The target was a bacterial glycosyltransferase family 9 protein.

Target sequence: MATKIDIKKGDKILISRSDKLGDLILALPFVETMKKRYPECDIDVLTSLYASPIIENNNHIRKIIRVQNDQLFKDNLYKKDLLQKLKKENYSVVVVLYPERYISRLFYKANIPIRIGTARRFNSVFYNHFIYHSRKENKKHEYQYNLDFLKLFLDGETVTQPNIYLRDKEIKNARRILKEANVSNDFILIHPGSGGSAESWPMVKFMELSEHLKSRNYEVVFSGSDSESEMIKKISAQMKFDIKSIAGETDLRTLGAVLSLANVVVANSTGPLHLAAALNTKVVGLYPSRKIMSPVRWGPIGDNHKVIMPSIKECQCPSDNCKCMEQISEESLCEEIIASFSGN

Starting minibinder sequence: MSEEEKKDFEDLFDFLKKIYPNEPDEKLVKKLKNKKFFKKLFKAVKKVEKEDEEDEDFDYEKLKDENYDPEVAKLLKEFGKFMKKKAKEQ

Co-folded model of the target and the binder:
Amino acid sequence: MATKIDIKKGDKILISRSDKLGDLILALPFVETMKKRYPECDIDVLTSLYASPIIENNNHIRKIIRVQNDQLFKDNLYKKDLLQKLKKENYSVVVVLYPERYISRLFYKANIPIRIGTARRFNSVFYNHFIYHSRKENKKHEYQYNLDFLKLFLDGETVTQPNIYLRDKEIKNARRILKEANVSNDFILIHPGSGGSAESWPMVKFMELSEHLKSRNYEVVFSGSDSESEMIKKISAQMKFDIKSIAGETDLRTLGAVLSLANVVVANSTGPLHLAAALNTKVVGLYPSRKIMSPVRWGPIGDNHKVIMPSIKECQCPSDNCKCMEQISEESLCEEIIASFSGN
Amino acid sequence: MSEEEKKDFEDLFDFLKKIYPNEPDEKLVKKLKNKKFFKKLFKAVKKVEKEDEEDEDFDYEKLKDENYDPEVAKLLKEFGKFMKKKAKEQ
Repeated sequence: MATKIDIKKGDKILISRSDKLGDLILALPFVETMKKRYPECDIDVLTSLYASPIIENNNHIRKIIRVQNDQLFKDNLYKKDLLQKLKKENYSVVVVLYPERYISRLFYKANIPIRIGTARRFNSVFYNHFIYHSRKENKKHEYQYNLDFLKLFLDGETVTQPNIYLRDKEIKNARRILKEANVSNDFILIHPGSGGSAESWPMVKFMELSEHLKSRNYEVVFSGSDSESEMIKKISAQMKFDIKSIAGETDLRTLGAVLSLANVVVANSTGPLHLAAALNTKVVGLYPSRKIMSPVRWGPIGDNHKVIMPSIKECQCPSDNCKCMEQISEESLCEEIIASFSGN
Repeated sequence: MSEEEKKDFEDLFDFLKKIYPNEPDEKLVKKLKNKKFFKKLFKAVKKVEKEDEEDEDFDYEKLKDENYDPEVAKLLKEFGKFMKKKAKEQ
């Protein structure tokens, strides 16, 4: 027999997801659902400093608490200041979607009376309400695991699409950056970075793909970090490629605006892939053939997306020495991208 | 004890109190003050958390006894059983 959490009018609810950009985006259906089910409550979100800009301008969120995860581990003054901020807010409930021990301890020490998290980790010593679920069978999307926490709350409508709310000035800035890079109105965006978290398609292969697409009269532009900008410049000079790039030229919200203007976004399974999907841009995502990185759990949310995998069914290579992503054919991928661009 | 170990002691005490709510606090504290037991329990928790990260679905009730100190293994299995029961009861 499940007991529903008693939420009173005017209560403040904190939702915590402090890991990566993609993980935050996939938590947004839960955040929006909670606000819709409790419109007279305040919803605050605690998340990483880096990812936090993507949830700005969101009327479902009252306050964003930004954390530097490395400082939680090593800086006692930082932790004390954060603890005092948490105490001052007088949260009635915290929902911990990512069970990080240091932040969970702070919620406990802040005396938040209802602390909700997974039953499956030692971190559960800091919680007093629990969800028990299993990712092992690879049957649900990560956003659905976040929605499992709704079992403790009022029934009602459920939001299943993450929503990002860009400002007009961010769209204008994206158009300016694209114009300065001589990018036409209809373009394919390639985001080749992975953030170092998983196997990715090699940069040189993305650039060769770009040359193939350009030979077919498609406009292609690259995005990425500062480090990817440097890699693009180096390889372009060596291989004599002519690459249009905005890598290193966007903050996170401007990147979102650029992604929203693209006809198709090609990316590895990373935060920017989920950002493009949340902005209703067609995505062609490249995924390794590994259960933990499965598109069942991590696929782009929505319709009109494509998932491309190596031909091997299950990768058996060591995670630090795997070449399986190279099995993805440039020619085959090019045809899928063209179909997505044209299809409508 | 290091600062991290002091925090871990407090966490482990709260863990034991949840499992054994009728035991006197002094008895639980006495058990955790045994430095060998405390270090064995702490090492086991870290090992389980690492395995949980790799497997994502680690089940404390299915710990292999040969990989852990018998008393610690029993305690972690009881923790897993307790938490699974708590989640079902909600």

All structures and binding effects described here were computed, not measured.

The first variant carried D57H, with the starting design as the template. The binder's loop residue Asp57 hydrogen-bonded to target Arg120, Ser134, Arg135 and Lys136, largely through backbone atoms. The edit was predicted to be neutral and was not kept. His57 touched only Lys136, but binder Glu49 and Phe79 gained contacts with target Phe122 and Arg121, respectively, which may have offset the loss.

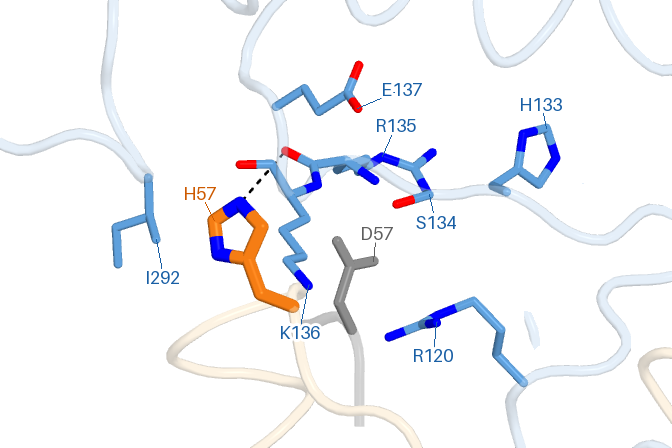
D57H near target Arg120, Ser134, Arg135 and Lys136, with the old side chain in gray, the new one in orange and target residues in blue. Throughout, dashed lines are the polar contacts of just the one model drawn; a bond that most other predictions lack is treated as absent in the text.

L12F altered a leucine in the binder's first helix that only grazed target Phe122. This variant was a better predicted binder and became the template. Phe12 packed against Phe122, suggesting that the larger, aromatic side chain closed a gap beside the target's ring.

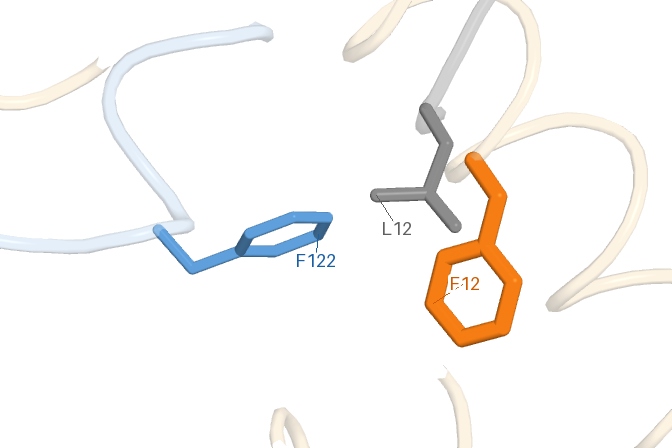
L12F beside target Phe122.

In helix 4, M83Y replaced a methionine lying against target Ala119, Ser124 and Phe130. The edit was predicted to be harmless but offered no gain, so methionine stayed. Tyr83 held the same partners and added Val125; this patch apparently accepted a ring about as readily as a flexible nonpolar chain.

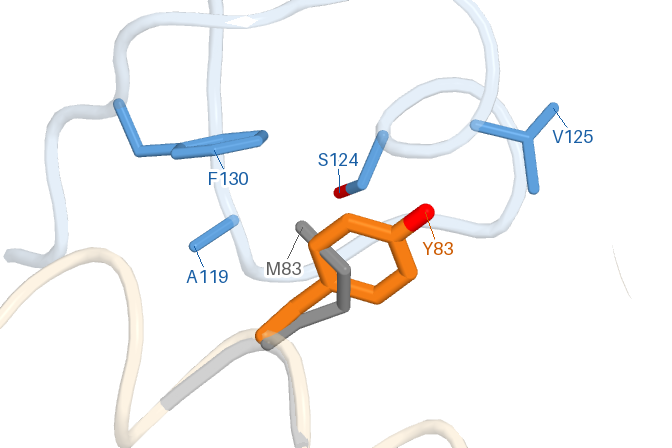
M83Y with target Ala119, Ser124, Val125 and Phe130.

D52E lengthened an aspartate in helix 3 that formed a salt bridge with target Arg121. The edit was computed to be strongly favorable and was carried forward. In place of the salt bridge, Glu52 lay along Arg121 and hydrogen-bonded to the backbone of target Phe122, while binder Asp14, Lys18 and Ala87 gained contacts elsewhere. The extra methylene probably brought the carboxylate within reach of the backbone amide.

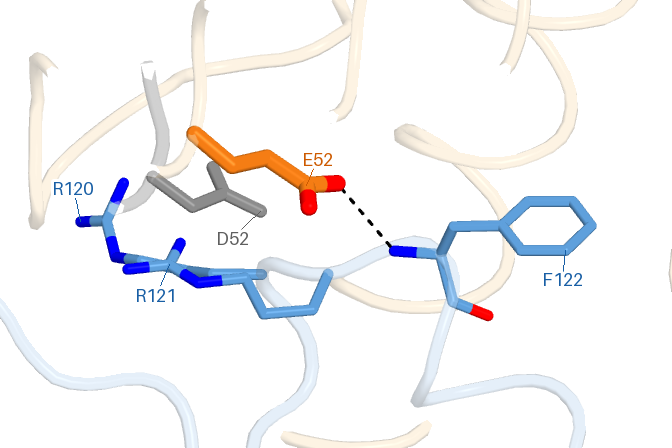
D52E with target Arg120, Arg121 and Phe122.

The next variant combined E49Y and E56W. Binder Glu49, in helix 3, paired with target Arg101, while Glu56, in the following loop, formed salt bridges with target Arg135 and Arg297 and a backbone hydrogen bond to Arg121. The pair was predicted to destabilize the complex severely and was discarded. Tyr49 rested against Arg101 and Phe122, and Trp56 against Arg135, but neither could replace the ion pairs. Removing two acids from an arginine-rich interface was the likely cost, although this variant alone could not apportion it.

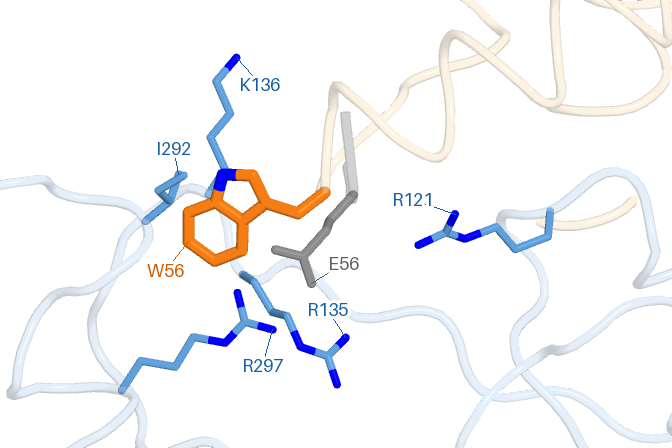
E56W among target Arg121, Arg135, Lys136, Ile292 and Arg297.

L16V shortened a helix 1 residue that had no persistent contact with the target. The edit was predicted to be deleterious, and leucine was retained. Val16 had no persistent contact either, so the interface offered no explanation. The smaller, β-branched valine may have weakened the helix or the binder's internal packing.

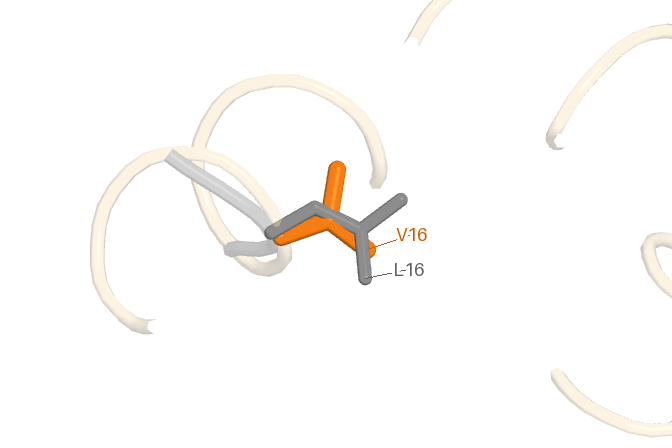
L16V, with no target residue near enough to be drawn.

K7D reversed the charge of a helix 1 lysine that sat near the similarly charged target Lys79. It was predicted to be neutral, leaving the template unchanged. Asp7 formed salt bridges with target Lys79, Arg105 and Lys109, while binder Asp55 lost its bridge to target Lys136. That loss, or the cost of stripping water from charged groups, may have cancelled the gain.

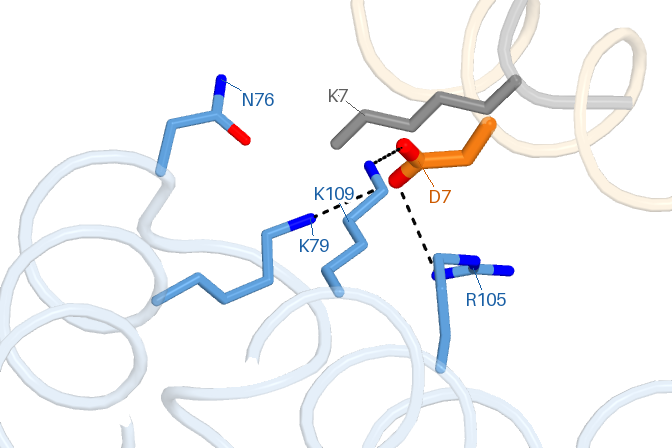
K7D with target Asn76, Lys79, Arg105 and Lys109.

E52K replaced the binder glutamate that contacted target Arg121 and the Phe122 backbone. The variant was a far poorer predicted binder and was set aside. Lys52 bonded to Arg121 only through its own backbone, the hydrogen bond to Phe122 disappeared, and binder Phe15 also lost contact with Phe122. Taken with D52E, this suggested that the position needed a hydrogen-bond acceptor with sufficient reach, and that a positive charge beside Arg121 was unwelcome.

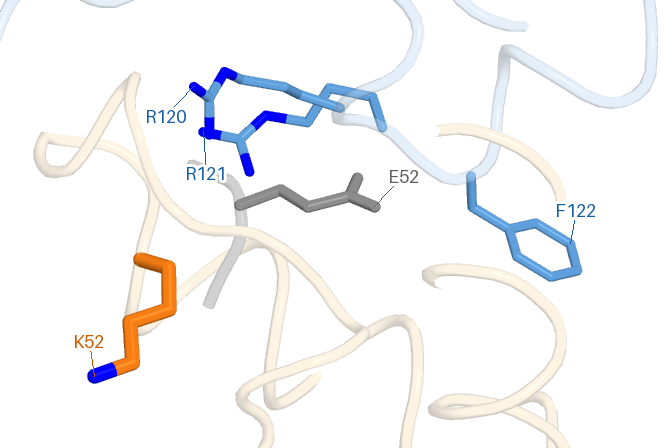
E52K with target Arg120, Arg121 and Phe122.

E49Y was then examined alone, again removing the glutamate paired with target Arg101. It was computed to be neither favorable nor unfavorable and was not adopted. Tyr49 lay against target Arg101 and Phe122, plausibly trading the salt bridge for packing of similar worth. The earlier double variant's penalty therefore seemed to arise from E56W, either by itself or in combination with E49Y.

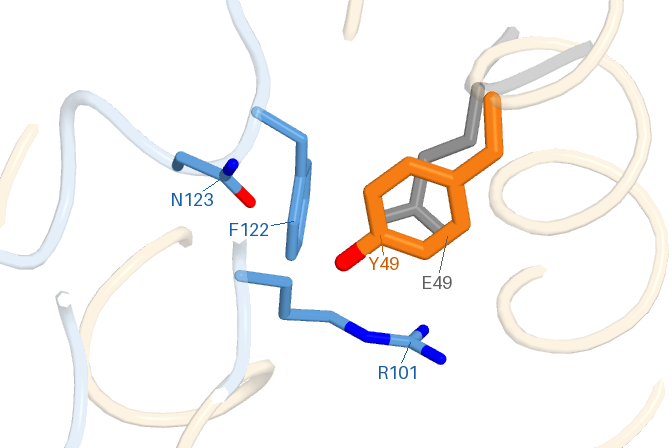
E49Y near target Arg101, Phe122 and Asn123.

F15Y added a hydroxyl to a helix 1 ring that rested against target Phe122 and Val125. The edit was predicted to be very harmful, and phenylalanine stayed. Tyr15 kept Phe122 but lost Val125, and the binder's Asp55 and Glu56 lost salt bridges to target Lys136 and Arg135. A polar group probably fitted poorly in this hydrophobic cluster and may have shifted the binder's seating.

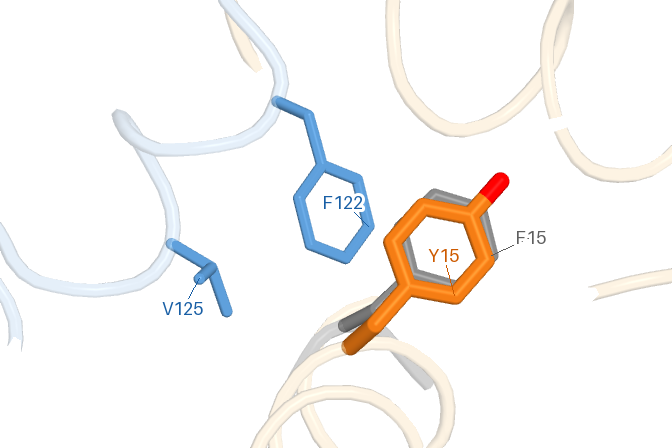
F15Y beside target Phe122 and Val125.

Further along helix 1, K18Q changed a lysine that touched target Val125 and hydrogen-bonded to the Tyr127 backbone. The edit was predicted to be neutral and was not carried forward. Gln18 lacked the hydrogen bond and scarcely reached Val125, implying that the lysine's contacts contributed little.

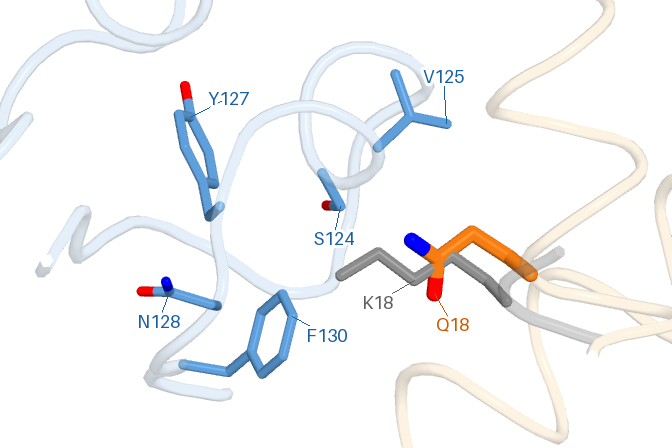
K18Q with target Ser124, Val125, Tyr127, Asn128 and Phe130.

Another variant joined D14L in helix 1 with F82K in helix 4. Binder Asp14 touched and hydrogen-bonded to target Tyr108, whereas Phe82 made no lasting target contact. Together the edits were predicted to be beneficial, and both entered the template. Leu14 nestled against target Tyr108, Val125 and Phe126, while Lys82 stayed clear of the interface. Wider hydrophobic coverage was a plausible reason, but Lys82 could also have acted through the binder's own structure, and neither edit was tested alone.

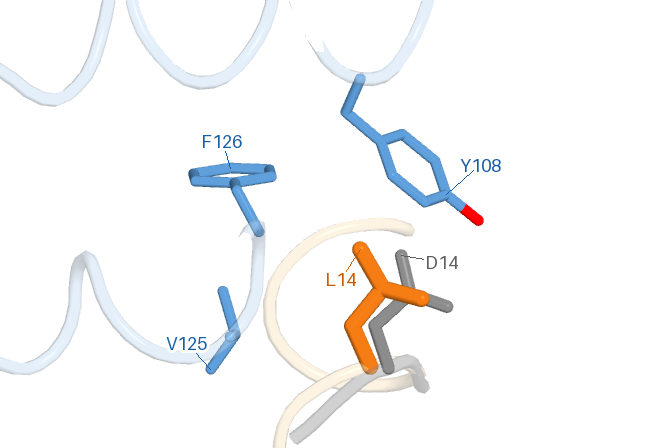
D14L with target Tyr108, Val125 and Phe126.

E10M exchanged a helix 1 glutamate that formed a salt bridge with target Lys109. It was predicted neither to stabilize nor to destabilize the complex, so the template stood. Met10 stretched across target Arg105, Tyr108 and Lys109, and this packing presumably made up for the missing ion pair.

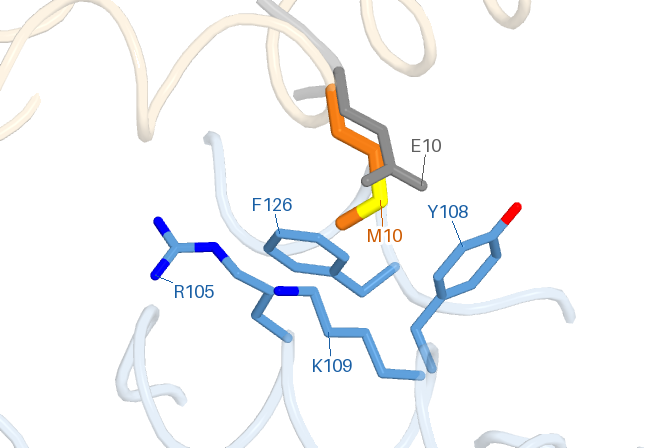
E10M near target Arg105, Tyr108, Lys109 and Phe126.

E56Y and D57W were introduced together in the binder loop. Glu56 paired with target Arg135 and Arg297 and bonded through its backbone to Arg121, while Asp57 contacted Arg120 and Ser134 through Lys136. The combination was computed to be unfavorable and was dropped. Tyr56 leaned on target Ile292 and Arg297 without the salt bridges. Trp57 kept hydrogen bonds to the Arg135 and Lys136 backbone, but exchanged Arg120 and Ser134 for Lys291 and Ile292. Loss of negative charge at position 56 would fit both the E56W result and the tolerance of D57H, although the two edits were not separated.

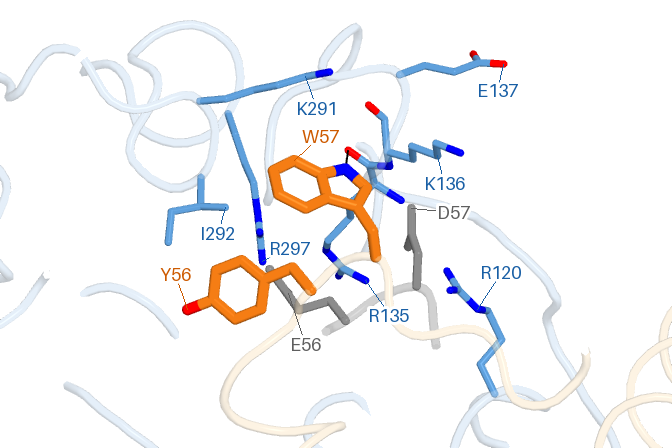
E56Y and D57W among target Arg120, Arg135, Lys136, Lys291, Ile292 and Arg297.

The best design overall carried L12F, D14L, D52E and F82K. It was a far better predicted binder than the starting design, and its interface was modelled with confidence.

Final sequence: MSEEEKKDFEDFFLFLKKIYPNEPDEKLVKKLKNKKFFKKLFKAVKKVEKEEEEDEDFDYEKLKDENYDPEVAKLLKEFGKKMKKKAKEQ

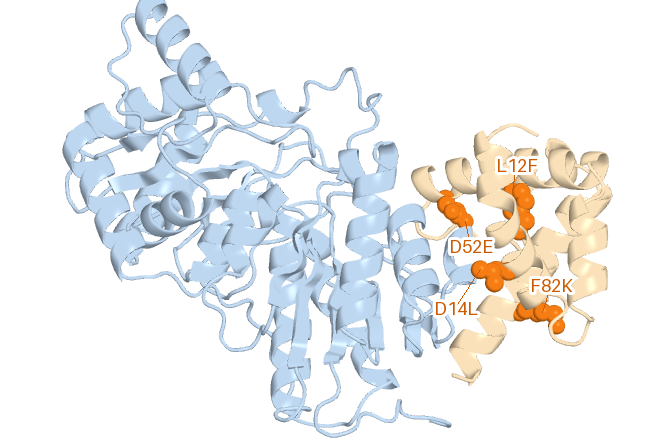
The whole final complex, with the target in pale blue, the binder in pale orange and side chains that differ from the start as orange spheres.

Overall, the predictions favored a binder that covered the target's hydrophobic Phe122, Val125 and Phe126 and offered acids to the nearby arginines. In helix 1, this meant phenylalanine at positions 12 and 15, along with Leu14, which was assessed only together with Lys82. The clearest polar preference was for glutamate at binder position 52, long enough to reach the target's Phe122 backbone; paired edits also pointed to keeping Glu56 opposite target Arg135 and Arg297. Binder positions 7, 10, 18, 49, 57 and 83 tolerated the single edits tried, without benefiting even where contacts were added. The predictions disfavored a hydroxyl on Phe15, a shorter or positive side chain at 52, valine in place of Leu16, and aromatic pairs that removed the acid at 56.